# Antibody variants against bromodomain-containing protein 9

The target is the bromodomain of human bromodomain-containing protein 9: NESTPIQQLLEHFLRQLQRKDPHGFFAFPVTDAIAPGYSMIIKHPMDFGTMKDKIVANEYKSVTEFKADFKLMCDNAMTYNRPDTVYYKLAKKILHAGFKMMSKQ

Starting antibody Fv, numbered sequentially along each chain: VH: QITLKESGPTLVKPTQTLTLTCSFSGFSLSTGDVLAGWIRQPPGKALEWLALILDPNVRAHTTSLKTRLTISKDTSKNQVVLTMTNMDPVDTATYYCARSDLGDDESRSGFDIWGQGTTVTVSS VL: ELVLTQPPSVSAAPGQKVTISCSGSSSKFGYALVSWYQQLPGTAPKLLIYDNDKRLSGIPDRFSGSKSGTSATLGITGLQTGDEADYYCGTINFGLRIGVFGGGTELTVL

Predicted complex (target, then binder):
């Protein structure tokens, strides 16, 4: 089956967003094994892999819902990590650049 | 303008600990962020990734050698350091350090700058 | 555990085209960005292609990369004797705390 127009747009956005994360820092869910105490601090985890699965499952009813998940992912990184870490700095950069990129549409 | 140079002993006896240093030129580890790594290549064999370091608290090591490897940054000396314990003749290889750029507008996957490599022989 | 598989060798005559494949053992490779390296005899590896299909500045356009699903390909057209080298695919995925290289492909230009 061919994907819907919103799925096609969101897959395009996701590809562009993931290229801003070439080392895959946000590619998969964060586990407590990787980030000690993560599940105690972050109650609503999000990552690019989960966002991809939601596009494929047609769970996003709007671009606004997709943008909210992207923001959630970045906000989580800026909540868990201290401001002087690469994870925090990258999350802040891609949040700004990602919203700018998506707003051109 | 950014260059990397590996240094350390070229001959190590079995069971000894190897310490290799990667010196950065044209880039300040104290003010800049970088993803640095160590890769080795036994004579005539494939490249083998050993370890990565993002910042002092975020590191990764190849699973098979995890208990033998330590990677660190010494920002005061502008160096990335690899320590490998309990050396064995099978660890004879050329050891490379490399870095990957973390810049938002200049992001690149992969190691875009490599040192020339240093050959380490493990022999009694 | 991600393994990248490459053919051990390929060959072709000067002026010809070759492709070198890189297959990932895990569906997670589908999310990864692939880089390609050239290693000339006696030298350190040199990055050619990053982010699946982008050439590093200064790399001739006869080198190209592509990725579909869990398979990536390096293409080299207009083969020259100076292209004779080992070629590696690789990926870094810090979310999984891994770096990995393929086993390498020896290119012979006959």

All structures and binding effects here, however plausible, are computed rather than measured.

## Step 1

Mutating heavy-chain alanine 60 to leucine, light-chain asparagine 93 to serine and light-chain arginine 97 to glycine leaves the calculation indifferent. The shorter light-chain residues give up packing on target Phe28 and Ile34, while position 60 stays off the target. New hydrogen bonds from heavy-chain Ser107 to the target backbone may compensate. The starting design remains the parent sequence.

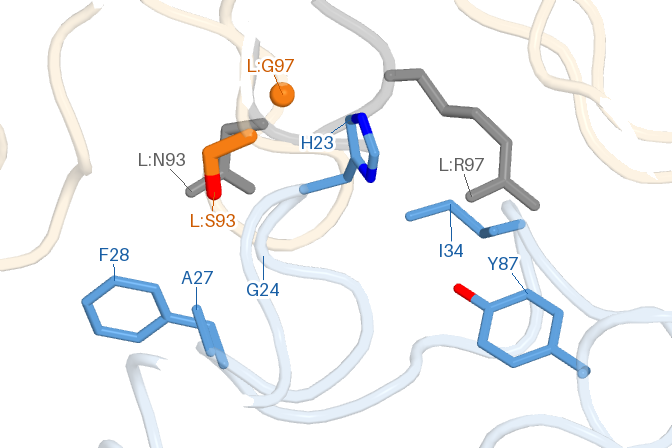
Light-chain asparagine 93 to serine and arginine 97 to glycine near target Phe28 and Ile34, with old side chains gray, new ones orange and target residues blue. Each close-up shows one of several predicted models, with close polar atoms joined by dashes; only those that persist from model to model count as bonds in the text.

## Step 2

Light-chain tyrosine 31 to leucine and leucine 33 to phenylalanine are together strongly favored. Leu31 keeps target Phe28 but releases Lys52. Where Leu33 reached only target Pro22, the broader phenyl ring also covers Gln18 and Arg19. That coverage plausibly drives the gain, although neither mutation is tested alone. Both enter the parent sequence.

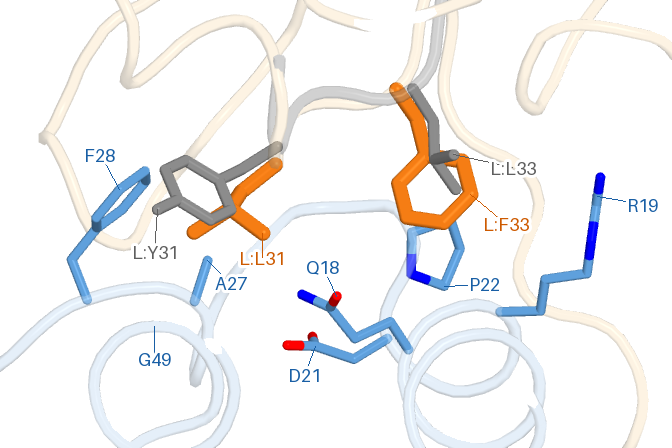
Light-chain tyrosine 31 to leucine and leucine 33 to phenylalanine, with target Gln18, Arg19, Pro22 and Phe28.

## Step 3

Heavy-chain leucine 35 to asparagine and aspartate 55 to serine, with light-chain aspartate 53 to glutamine, are strongly disfavored. No reliable complex emerges, so we can reason only from the old contacts. Leu35 packed against target His23 and Asp53 paired with target Arg19, making their loss a likelier cause than that of the peripheral Asp55.

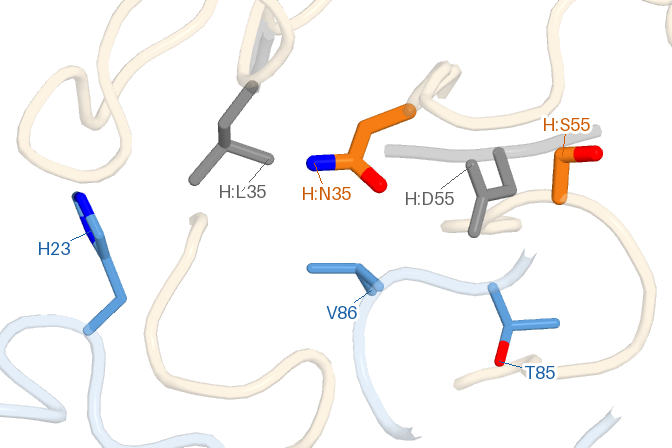
Heavy-chain leucine 35 to asparagine and aspartate 55 to serine, with target His23, Thr85 and Val86.

## Step 4

Heavy-chain leucine 35 to valine, valine 58 to lysine and glycine 103 to glutamine make a variant the calculation disfavors. The shorter Val35 only grazes target His23, and position 103 loses its backbone hydrogen bond to target Lys93. Lys58 still rests on target Tyr87. New salt bridges from heavy-chain Asp104 and Asp105 to Lys93 apparently cannot make up the difference.

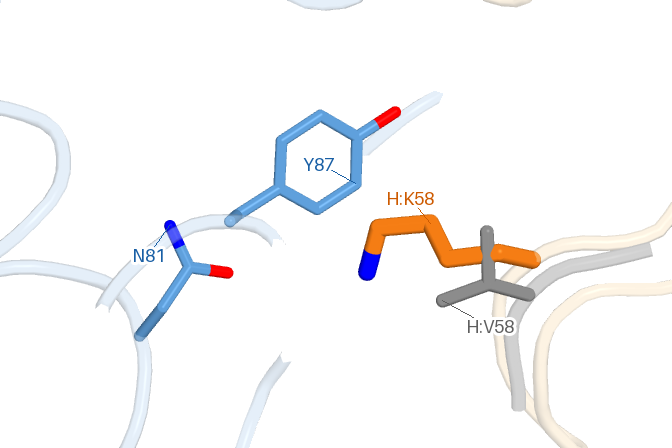
Heavy-chain valine 58 to lysine beside target Asn81 and Tyr87.

## Step 5

Combining heavy-chain aspartate 101 to tyrosine and serine 109 to alanine with light-chain isoleucine 92 to tyrosine is heavily disfavored. The two heavy-chain positions keep their contacts, and Tyr92 adds a hydrogen bond to target His23. However, heavy-chain Leu35 leaves His23, and heavy-chain Asp33 loses target Val86 and Lys89. The added rings may crowd the site.

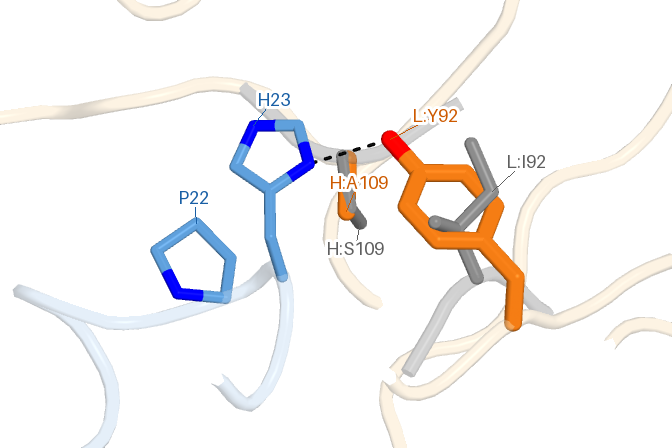
Heavy-chain serine 109 to alanine and light-chain isoleucine 92 to tyrosine, with target Pro22 and His23.

## Step 6

With heavy-chain leucine 102 to aspartate, plus light-chain phenylalanine 33 to tryptophan and phenylalanine 94 to serine, the design is strongly disfavored. The model cannot place it reliably. Previously, Leu102 lay against target His23, Phe33 against Gln18, Arg19 and Pro22, and Phe94 against Phe25. Added charge, excess bulk or a missing ring could each spoil that packing.

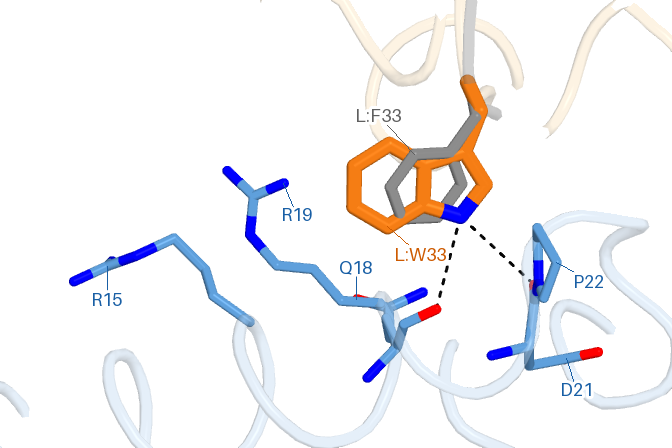
Light-chain phenylalanine 33 to tryptophan near target Gln18, Arg19 and Pro22.

## Step 7

Heavy-chain serine 109 to leucine, on its own, is strongly disfavored by the calculation. Serine sat against target Pro22, whereas leucine yields no dependable binding geometry. The likely reading is that only a small side chain fits beside the proline ring.

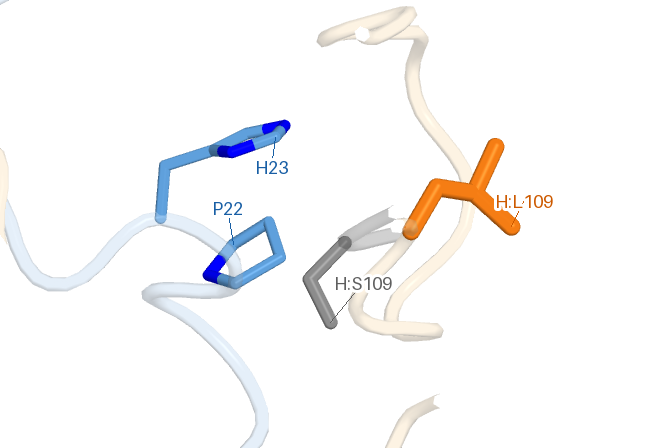
Heavy-chain serine 109 to leucine beside target Pro22 and His23.

## Step 8

Heavy-chain proline 56 to glutamate, arginine 59 to lysine and leucine 102 to isoleucine come out slightly favored. Positions 56 and 59 make no lasting target contact before or after. Ile102, still hydrophobic but differently branched, keeps target His23 and adds Val86, while heavy-chain Asp105 gains a backbone hydrogen bond to target Lys93. No single mutation can take the credit, and all three are carried forward.

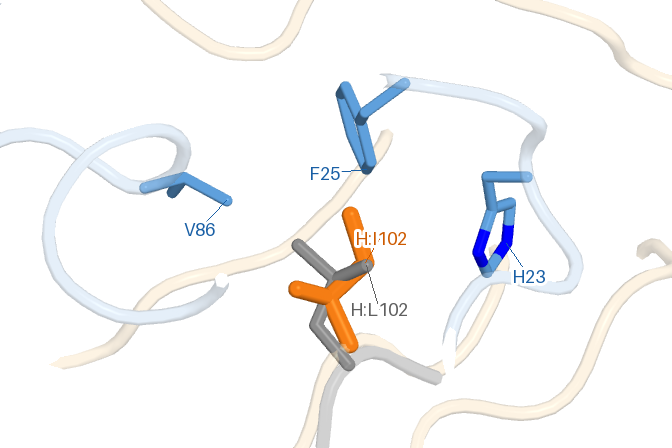
Heavy-chain leucine 102 to isoleucine, with target His23, Phe25 and Val86.

## Step 9

Pairing heavy-chain serine 109 to alanine with light-chain isoleucine 92 to glutamate is disfavored. Alanine still meets target Pro22. Glu92 trades packing on target His23 for a hydrogen bond, while heavy-chain Ser100 loses its own bond to that histidine. Burying a carboxylate here may cost more than the new bond returns.

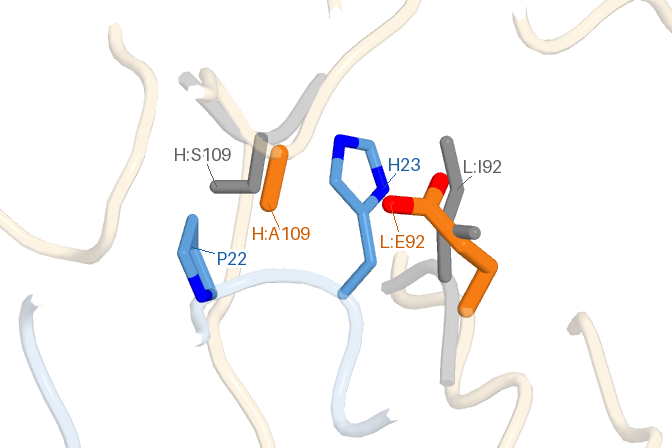
Heavy-chain serine 109 to alanine and light-chain isoleucine 92 to glutamate, with target Pro22 and His23.

## Step 10

Light-chain alanine 32 to leucine is slightly favored and joins the parent sequence. Alanine had no persistent contact, but leucine reaches the ring of target Phe28, a natural hydrophobic partner. The gain may be small because light-chain Asp51 and Ile92 stop packing against target Pro22 and His23, respectively.

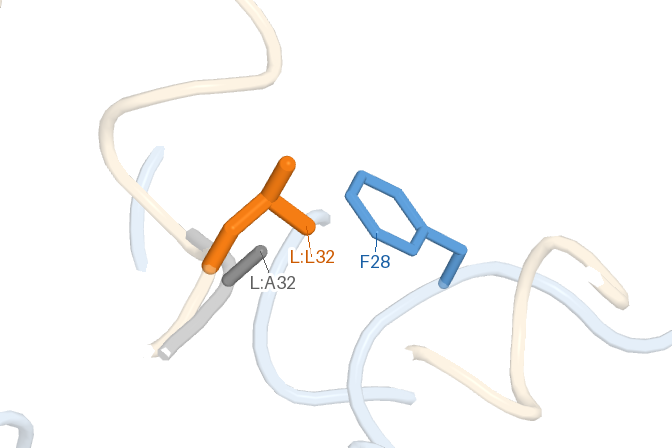
Light-chain alanine 32 to leucine beside target Phe28.

## Step 11

Heavy-chain aspartate 104 to tyrosine and serine 109 to histidine, with light-chain asparagine 93 to glutamine, are sharply disfavored. The predicted complex is too uncertain to interpret. In the parent sequence, the Asp104 backbone bonds to target Lys93, and Asn93 touches target Phe28. Given step 7, a bulky His109 beside target Pro22 is the leading suspect.

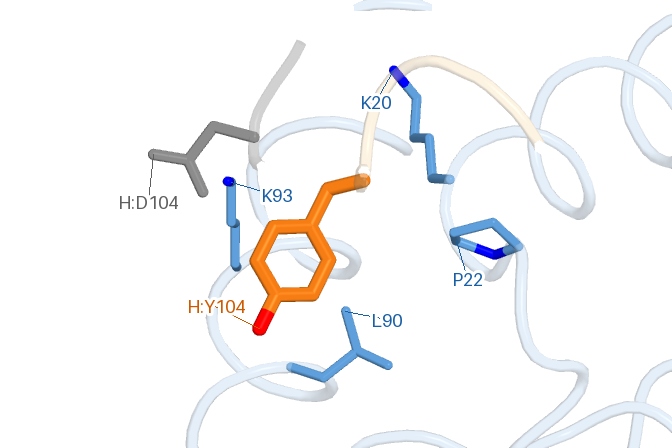
Heavy-chain aspartate 104 to tyrosine near target Leu90 and Lys93, with the old binder laid onto the new pose.

## Step 12

Heavy-chain arginine 108 to leucine and light-chain leucine 96 to proline form a pair the calculation strongly disfavors. Both positions keep their contacts, a backbone hydrogen bond to target His23 and packing on target Phe28. Nearby, though, light-chain Asn93 and Arg97 lose target Phe28 and Tyr87, perhaps because proline constrains their loop. Heavy-chain Ile102 also leaves His23.

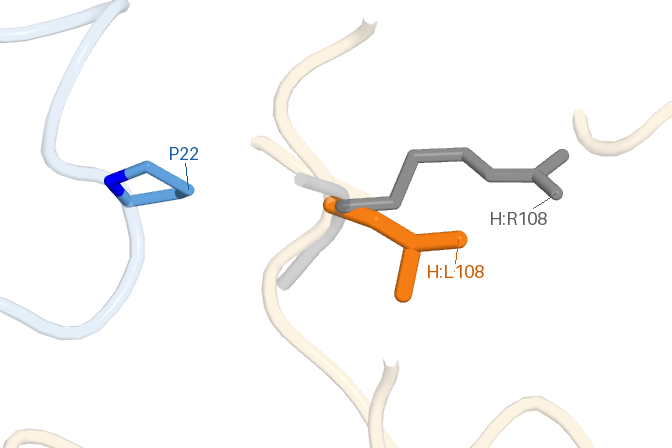
Heavy-chain arginine 108 to leucine near target Pro22.

## Step 13

Heavy-chain isoleucine 102 to threonine, with light-chain lysine 28 to tryptophan and phenylalanine 94 to tyrosine, is heavily disfavored. Thr102 adds target Phe25 and Tyr94 adds target Tyr87, but Trp28 only skims target Phe28, where lysine had packed. Light-chain Leu32 also loses Phe28, and heavy-chain Arg108 and Ser109 lose target His23 and Pro22. These central losses seem to outweigh the additions.

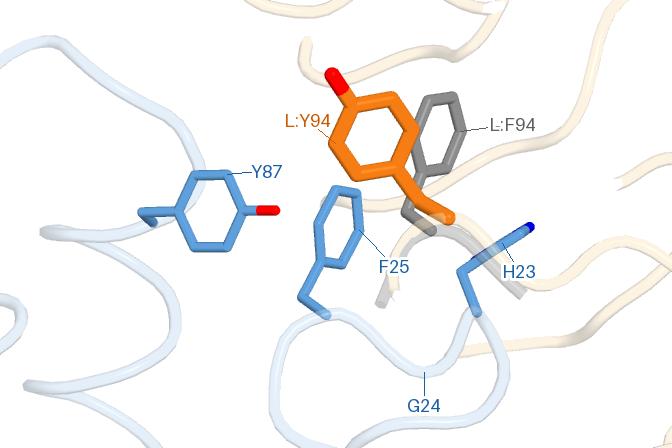
Light-chain phenylalanine 94 to tyrosine, with target His23, Phe25 and Tyr87.

## Step 14

Tried alone, heavy-chain alanine 60 to leucine is disfavored. Neither side chain steadily touches the target, so direct contacts do not explain this. Packing is lost elsewhere on target Pro22, His23 and Phe28, suggesting an indirect shift that was absent or masked in the different background of step 1.

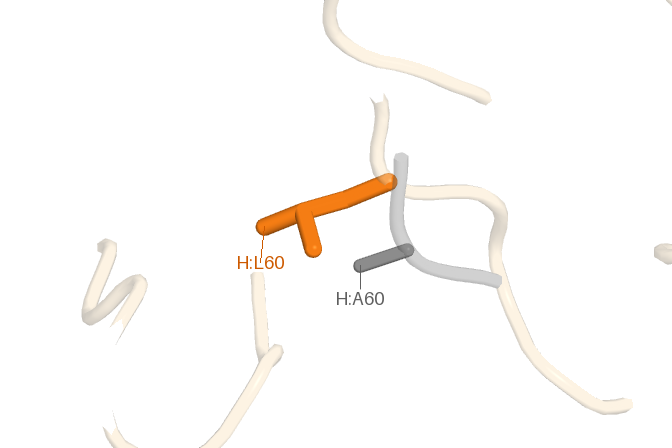
Heavy-chain alanine 60 to leucine, with no target residue close enough to draw.

## Step 15

Heavy-chain arginine 108 to methionine and serine 109 to alanine, with light-chain lysine 54 to glutamate, are neither favored nor disfavored. Met108 preserves the backbone bond to target His23, and Ala109 touches that residue as well as Pro22. Glu54 replaces a like-charge approach to target Arg19 with a salt bridge. That should help, but any benefit is small or offset, and the parent sequence stays.

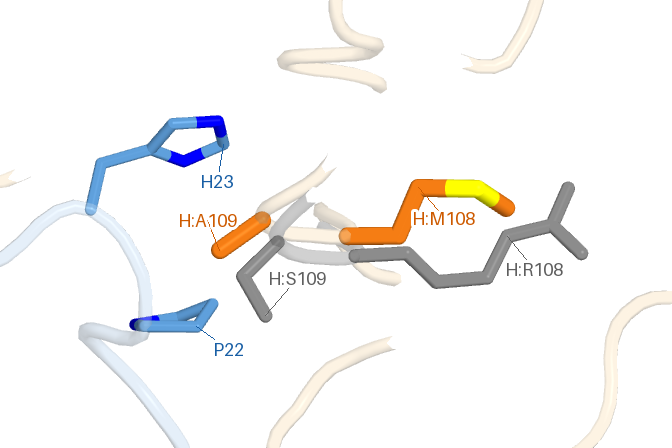
Heavy-chain arginine 108 to methionine and serine 109 to alanine, with target Pro22 and His23.

## What the predictions favor

The best design comes from step 10 and is strongly favored over the start. It carries light-chain Leu31, Leu32 and Phe33 with heavy-chain Glu56, Lys59 and Ile102.

Its sequence: VH: QITLKESGPTLVKPTQTLTLTCSFSGFSLSTGDVLAGWIRQPPGKALEWLALILDENVKAHTTSLKTRLTISKDTSKNQVVLTMTNMDPVDTATYYCARSDIGDDESRSGFDIWGQGTTVTVSS VL: ELVLTQPPSVSAAPGQKVTISCSGSSSKFGLLFVSWYQQLPGTAPKLLIYDNDKRLSGIPDRFSGSKSGTSATLGITGLQTGDEADYYCGTINFGLRIGVFGGGTELTVL

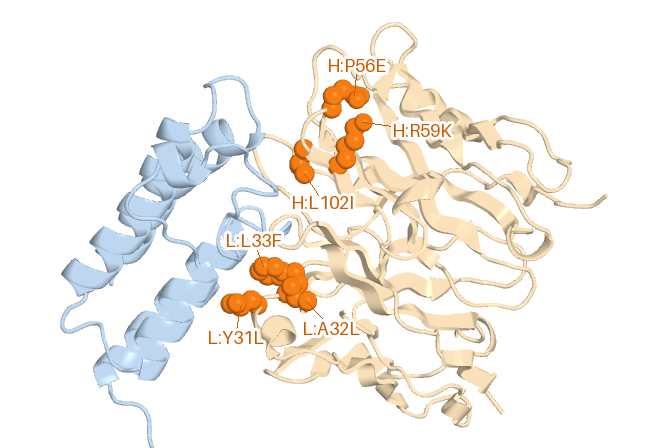
The final complex, with the target pale blue, the binder pale orange and side chains that differ from the start as orange spheres.

The predictions favor close, largely hydrophobic packing around target Pro22, His23, Phe25 and Phe28. On the light-chain side, that means leucines at 31, 32 and 96 against Phe28, phenylalanine at 33 over Arg19 and Pro22, and phenylalanine at 94 against Phe25. On the heavy-chain side, His23 is served by aliphatic Leu35 and Ile102 and a hydrogen bond from Ser100, while position 109 should stay small.

The favored models also keep salt bridges from heavy-chain Asp33 to target Lys89 and from light-chain Asp53 to target Arg19, along with backbone hydrogen bonds to target His23 and Gly24.

The clearest things to avoid are bulk at heavy-chain 109 and, in this background, leucine at heavy-chain 60. Combined mutations argue less firmly against shorter or polar residues at heavy-chain 35, tyrosine or glutamate at light-chain 92, and proline at light-chain 96. An extra polar contact is not predicted to help binding when it comes at the expense of packing around His23.